Scientist: The target is the uncharacterized protein MJ0123 from Methanocaldococcus jannaschii.

Target sequence: MKINENKKDIKDIVNEILISLNINESINIEIKPMKQKIASFSFKTKTLRLNKYVVENFDEELLHYIILHELIHFKIKSINHGIKFENELRNYFSKNECDEIELKIIQKLI

Starting binder: SDEEEMAILAAILRPLAARLRRLEKAAESGSPRIIRKVRRAKATLNPFIKRFFWLAGVSTGAQ

Backbone model:
């Protein structure tokens, strides 16, 4: 529910995904205005950066997908979208489900 | 630049996404012909969506 989303902190969503991915390392979370990016992850500083507009305006389904995507990169220690990335993502979503979520995201950005 | 490419992709995506929304609504009738058009429209959109997300910092699957 949208009202309940105000009570579900973005940090809670991030923590749920860290637990789900079995990531035992701590990370920093920054929510900032971002001109072009929806999200990013810095390996050097272990920082997940989330676009402020996205955090404020996207529902939990879309935020979960975006955060999961970035944290999979952290888990596998790679920016590559090869078989290791694919295997992790498929634990959560089928190919068709990914395509549908991505379509929803793009429709809100354009 | 990445900014210019994203602007071009958005200009390509807007009319295609609008057409896809119309086709999806029409496909509620259950028409097999319209359902096939939805699948083709999604296939047309998909590479542009993947490239846009790559530039935006969110990428999905193998590129």
């Amino acid at each position: 529910m949208k009202i309940n989303e105000n009570k579900k902190d973005i940090k809670d969503i991030v923590n749920e995904i860290l637990i789900s991915l079995n990531i035992n390392e701590s990370i920093n979370i920054e929510i900032k205005p971002m001109k072009q990016k929806i999200a990013s992850f810095s390996f050097k500083t272990k920082t997940l950066r989330l676009n402020k507009y996205v955090v404020e305006n996207f529902d939990e389904e879309l935020l979960h997908y975006i955060i999961l995507h970035e944290l999979i990169h952290f888990k596998i220690k790679s920016i590559n979208h090869g078989i290791k990335f694919e295997n992790e993502l498929r634990n959560y979503f089928s190919k068709n489900e990914c395509d549908e979520i991505e379509l929803k995201i793009i429709q809100k950005l354009i | 630049s990445d900014e210019e490419e994203m602007a071009i992709l958005a200009a390509i995506l807007r009319p295609l996404a609008a057409r896809l929304r119309r086709l999806e609504k029409a496909a509620e009738s259950g028409s097999p012909r319209i359902i096939r058009k939805v699948r083709r429209a999604k296939a047309t959109l998909n590479p542009f969506i993947k490239r846009f997300f790559w530039l935006a910092g969110v990428s999905t699957g193998a590129q």

Colleague: Every structure and binding outcome here is computed rather than measured.

Scientist: In the binder's tail, Val58 rests on target Ile38 and His69, while Ser59 grazes nearby histidines. After Val58 to Leu and Ser59 to Pro, is binding more or less avid?

Colleague: More avid, the predictions say, making this the current lead. Leu58 also reaches target Ile66, and Pro59 meets His73 and His81, with a backbone hydrogen bond to His69. Fuller packing from either substitution could explain it.

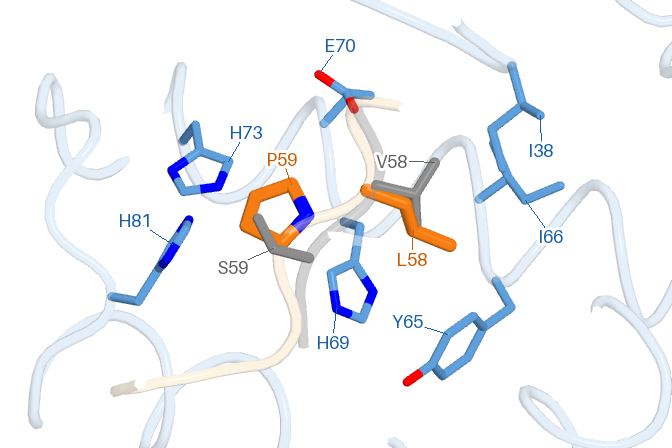
Val58 to Leu and Ser59 to Pro, with old side chains gray, new ones orange, and target residues, including Ile66, His69 and His81, blue. Here and below, any dashes link polar atoms that lie close in one sampled model; the discussion ignores those that don't recur across predictions.

Scientist: Binder Ala62 skims target His81 and Gly82. Does Ala62 to Ser improve or worsen binding?

Colleague: Neither; it is predicted to be neutral, so Ala62 stays. Serine settles against target His81, but the tail trades backbone hydrogen bonds, perhaps evenly.

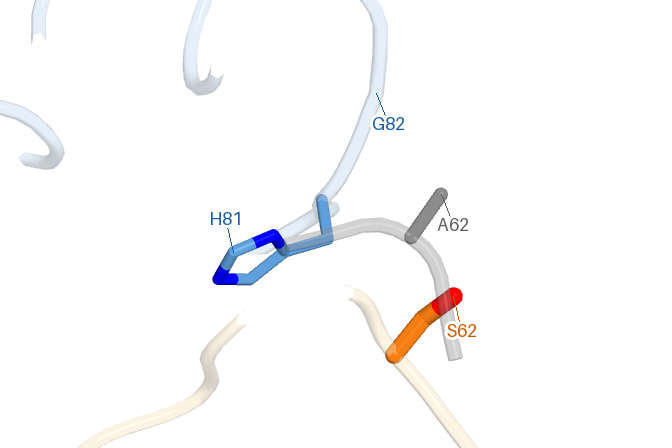
Ala62 to Ser beside target His81 and Gly82.

Scientist: Binder Gly57 brushes target Lys37, Ala39 and Glu70, and Pro59 lies against the histidines. How do Gly57 to Phe and Pro59 to Ser look?

Colleague: Promising: predicted binding improves, and both carry forward. The binder shifts, with Phe57 covering target Ile38, Ala39, Ile66, His69 and Glu70, and Ser59 hydrogen-bonding to Glu70. Together these may outweigh the contacts lost.

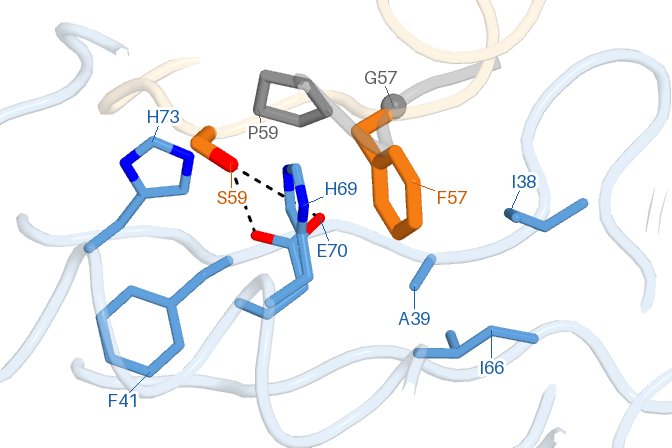
Gly57 to Phe and Pro59 to Ser near target Ile38, Ile66, His69 and Glu70.

Scientist: Glu3, in the binder's first helix, touches target Gln36; Phe52, in its second, touches Ile106. After Glu3 to Arg and Phe52 to His, is binding tighter or weaker?

Colleague: Far weaker in the prediction, so the current lead stands. Both keep their partners, but binder Met6, Leu20 and Ile49 lose packing. Polar histidine may suit this hydrophobic patch poorly, though arginine could contribute.

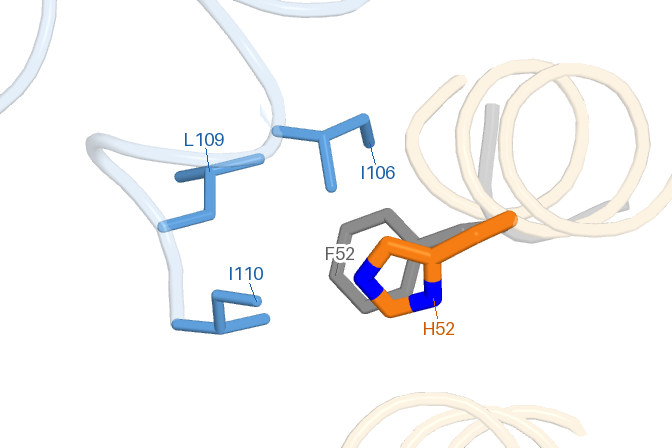
Phe52 to His beside target Ile106, Leu109 and Ile110.

Scientist: The binder's first-helix Met6 leans on target Gln36. Does Met6 to Leu help or hurt?

Colleague: It hurts predicted binding, so methionine stays. Leucine hardly reaches Gln36, and a salt bridge from binder Asp2 to target Lys37 disappears. Methionine's longer, flexible chain probably spans the gap better.

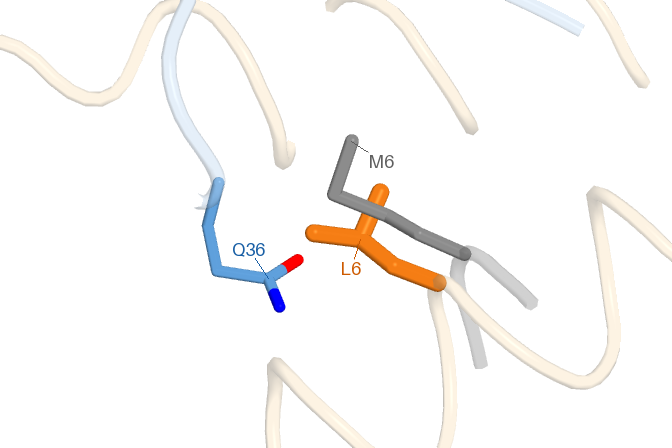
Met6 to Leu beside target Gln36.

Scientist: The binder's second-helix Phe53 contacts target Glu102, Ile105 and Ile106, while Ser59 bonds to Glu70. How do Phe53 to Leu and Ser59 to Pro look?

Colleague: Favorable: modelled binding improves, giving a new lead. Leu53 keeps target Glu102 and Ile106, while Pro59 nestles among Phe41, Phe43, His73 and Ile79. That packing may repay the lost hydrogen bond, but the substitutions' effects cannot be separated.

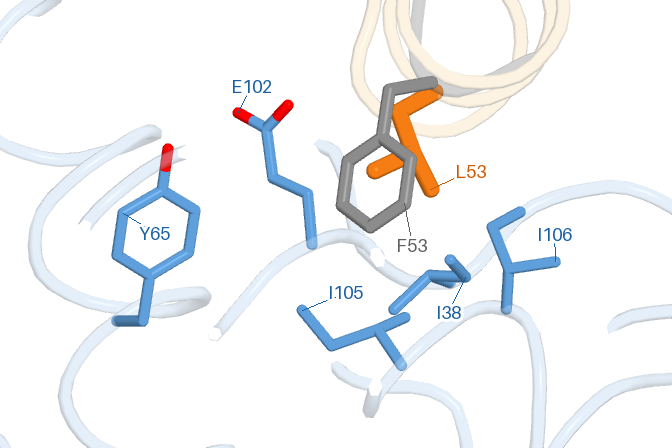
Phe53 to Leu near target Glu102, Ile105 and Ile106.

Scientist: Binder Leu53 holds those contacts, and Ala62 has no stable partner. After Leu53 to Arg and Ala62 to Phe, does the mutant bind more or less avidly?

Colleague: Far less avidly, by prediction, and neither is kept. No reliable bound arrangement emerges, so contacts cannot explain it. Burying a charge against target Ile106 is one possible cause.

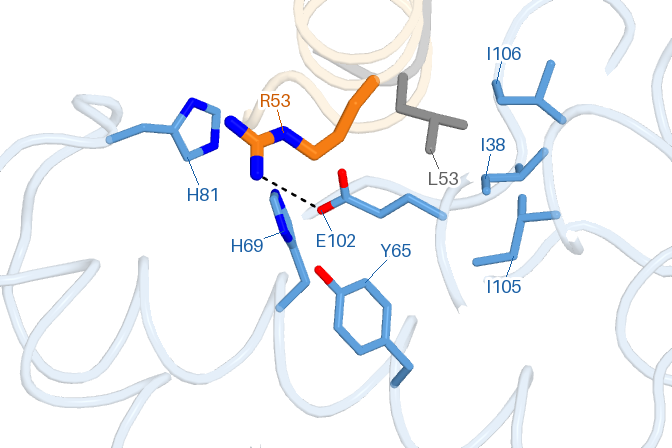
Leu53 to Arg with target Glu102, Ile105 and Ile106.

Scientist: Binder Trp54 touches target His81, and Thr60 pairs backbones with target Phe41. Do Trp54 to Ser and Thr60 to Val improve or worsen binding?

Colleague: Neither, as computed, so the current lead stays. Ser54 finds no lasting contact, while Val60 lies against target Phe41 and Phe43, and binder Gly61 takes over the backbone pairing. Gains and losses may cancel.

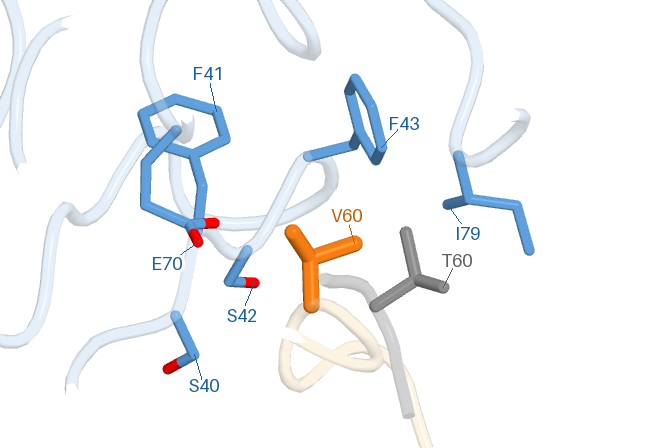
Thr60 to Val beside target Phe41 and Phe43.

Scientist: Leu13, in the binder's first helix, sits against target Ile106. How does Leu13 to Met look?

Colleague: Mildly promising: predicted binding improves slightly, and it joins the lead. Methionine keeps target Ile106 and adds Ile110, probably through its longer reach.

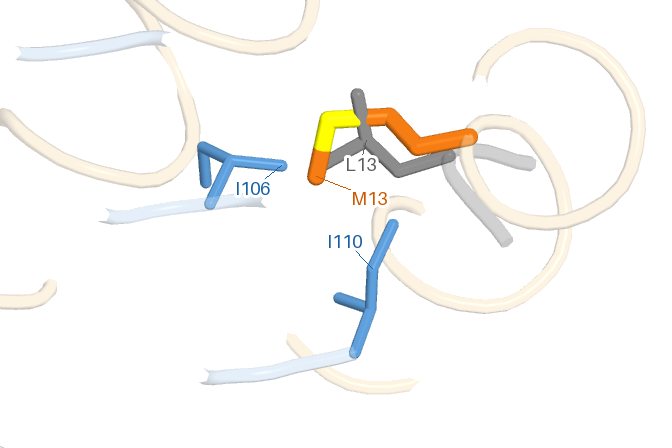
Leu13 to Met beside target Ile106 and Ile110.

Scientist: Binder Glu3 now touches target Gln36 and forms a salt bridge with Lys35; Phe52 still meets Ile106. After Glu3 to Arg and Phe52 to Tyr, is binding stronger or weaker?

Colleague: Apparently neither; predicted binding is about level, and the lead is unchanged. Arg3 loses the bridge but keeps target Gln36, and Tyr52 keeps Ile106. This points to histidine as the trouble in the earlier Arg3 mutant, although the backgrounds differ.

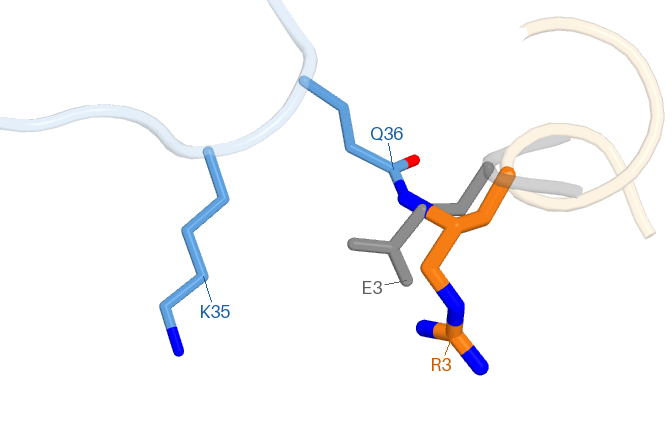
Glu3 to Arg beside target Lys35 and Gln36.

Scientist: The binder's first-helix Ala17 scarcely reaches target Ile110, while Phe57 covers Ile38, Ile66 and His69. Do Ala17 to Phe and Phe57 to Gly improve or worsen binding?

Colleague: They improve it in the model, and both carry forward. The binder shifts, Phe17 spans target Leu103, Ile106, Gln107 and Ile110, and Gly57 makes only glancing contact. Filling space along this hydrophobic helix face plausibly helps, though glycine may also let the tail resettle.

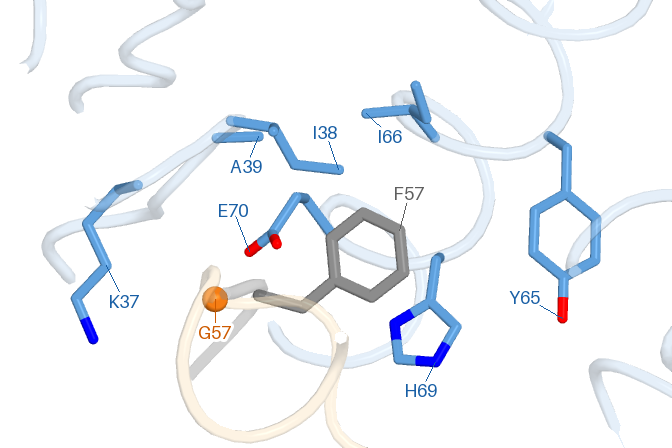
Phe57 to Gly near target Lys37, Ile38, Ile66 and His69.

Scientist: Binder Phe52 now covers target Ile106, Leu109 and Ile110, and Gly57 brushes Lys37, Ala39 and Glu70. How do Phe52 to Thr and Gly57 to Asp look?

Colleague: Poor; predicted binding deteriorates, so both are dropped. Thr52 retains only target Ile106, and Asp57 rests against Lys37. Threonine is probably too small for the patch, though aspartate may share the blame.

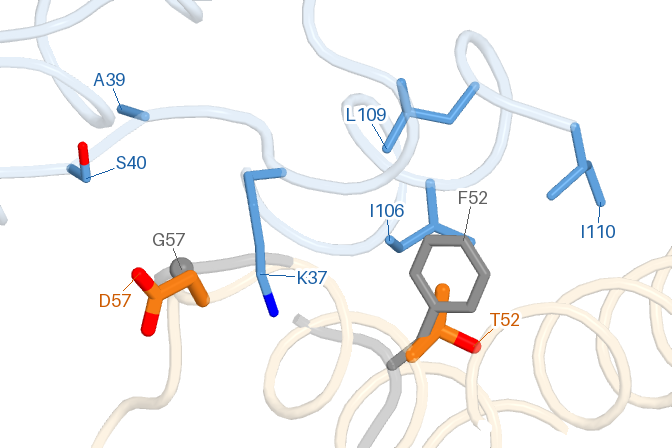
Phe52 to Thr and Gly57 to Asp with target Lys37, Ile106, Leu109 and Ile110.

Scientist: Binder Glu3 touches target Gln36, and Thr60 touches His69 and Glu102. After Glu3 to Asp and Thr60 to His, is binding more or less avid?

Colleague: It is expected to be about the same, so the lead holds. Asp3 keeps target Gln36, while His60 meets Asn80 and His81 and hydrogen-bonds to Ile79's backbone. Losses at target Leu109 and Ile110 may offset this.

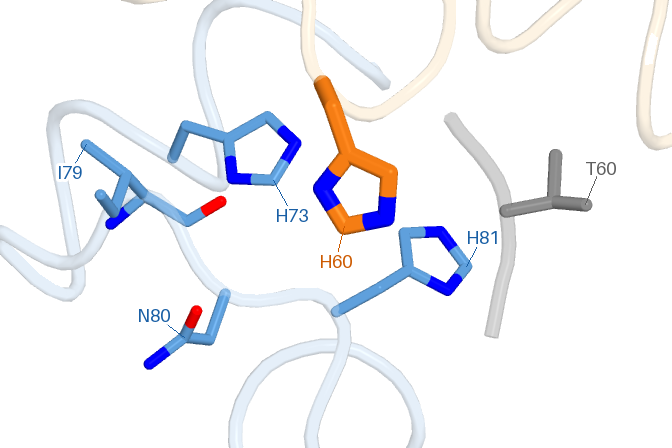
Thr60 to His near target Ile79, Asn80 and His81, with the old binder overlaid on the new pose.

Scientist: On the binder's second helix, Lys42 touches target Leu103 and forms a salt bridge with Glu100; Lys50 bridges to target Asp99 and Glu102. Do Lys42 to His and Lys50 to Val help or hurt?

Colleague: They hurt predicted binding, so the lysines stay. His42 touches target Asp99 and Leu103, but Val50 has no steady partner. Losing the salt bridges to this acidic patch is the likely cost.

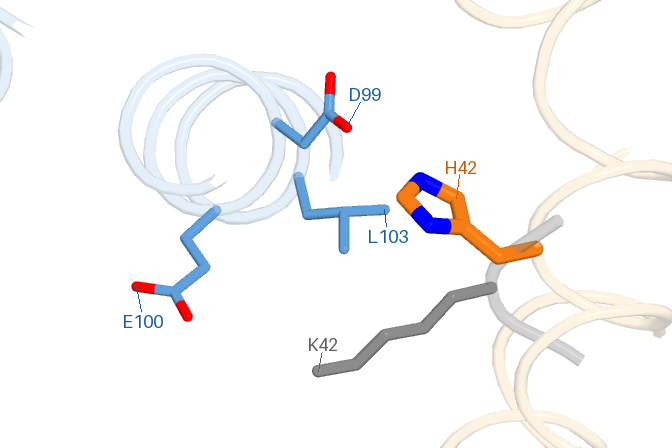
Lys42 to His beside target Asp99, Glu100 and Leu103.

Scientist: Between those lysines, binder Asn46 hydrogen-bonds to target Asp99. How does Asn46 to Glu look alongside Lys42 to His?

Colleague: Very poor; computed binding falls sharply, and neither is kept. His42 sits as in the previous mutant. Glu46 pairs with target Lys95 but lies close to Asp99, which loses its bridge to binder Lys50. Repulsion probably compounds the loss of Lys42.

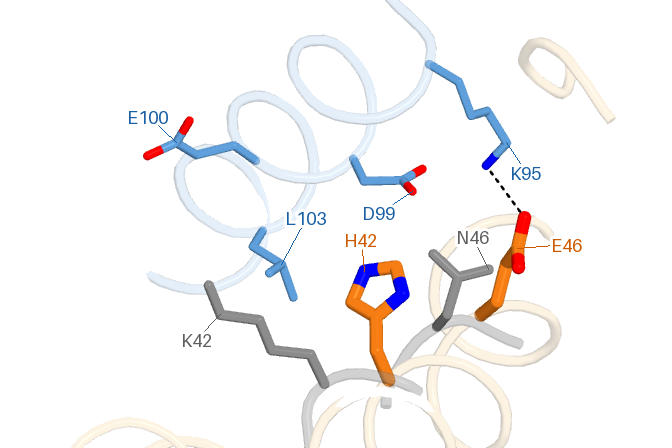
Lys42 to His and Asn46 to Glu near target Lys95, Asp99, Glu100 and Leu103.

Scientist: Binder Leu58 sits among target Ile38, Tyr65, Ile66 and His69; Pro59 touches His81 and bonds to His69. After Leu58 to Met and Pro59 to Ser, is binding tighter or weaker?

Colleague: Neither, in the prediction, so the current lead remains. Met58 fills the same pocket and supplies a backbone hydrogen bond to target His69, perhaps compensating for Ser59's faint contact.

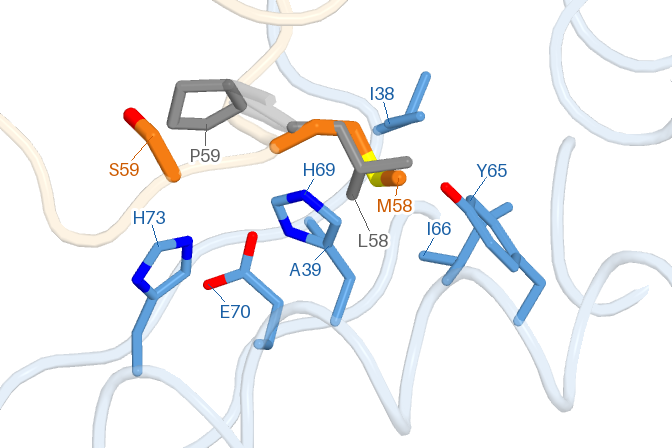
Leu58 to Met and Pro59 to Ser near target Ile38, Tyr65, Ile66 and His69.

Scientist: Which design is best overall?

Colleague: The one carrying Leu13 to Met, Ala17 to Phe, Phe53 to Leu, Val58 to Leu and Ser59 to Pro. It is predicted to bind far better than the start, with a confidently modelled interface.

Its sequence: SDEEEMAILAAIMRPLFARLRRLEKAAESGSPRIIRKVRRAKATLNPFIKRFLWLAGLPTGAQ

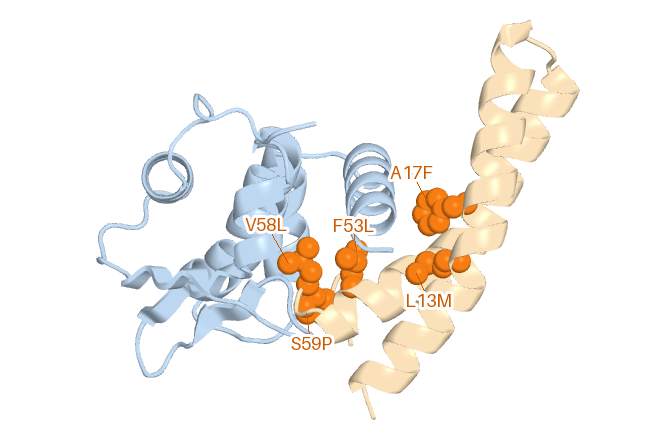
The whole final complex, with the target pale blue, the binder pale orange, and side chains that differ from the start as orange spheres.

Scientist: What does this target want from a binder?

Colleague: The predictions favor broad hydrophobic cover of target Leu103, Ile106, Leu109 and Ile110, using aromatic rings at binder positions 17 and 52, supported by Met13, Ile49 and Leu53. Opposite the acidic target residues Asp99, Glu100 and Glu102, they favor binder lysines at 42 and 50, with a neutral hydrogen-bonding side chain at 46.

They also favor binder Met6 reaching target Gln36, backbone bonds from binder Leu55 and Ala56 to that same target loop, and a leucine-sized or longer nonpolar chain at binder position 58. Proline fits at 59 but seems dispensable, and the tail beyond tolerates several substitutions.

They argue against shortening binder Met6 and, on evidence from paired substitutions, against histidine or threonine at 52, arginine at 53, an acid at 46, or removing the lysines.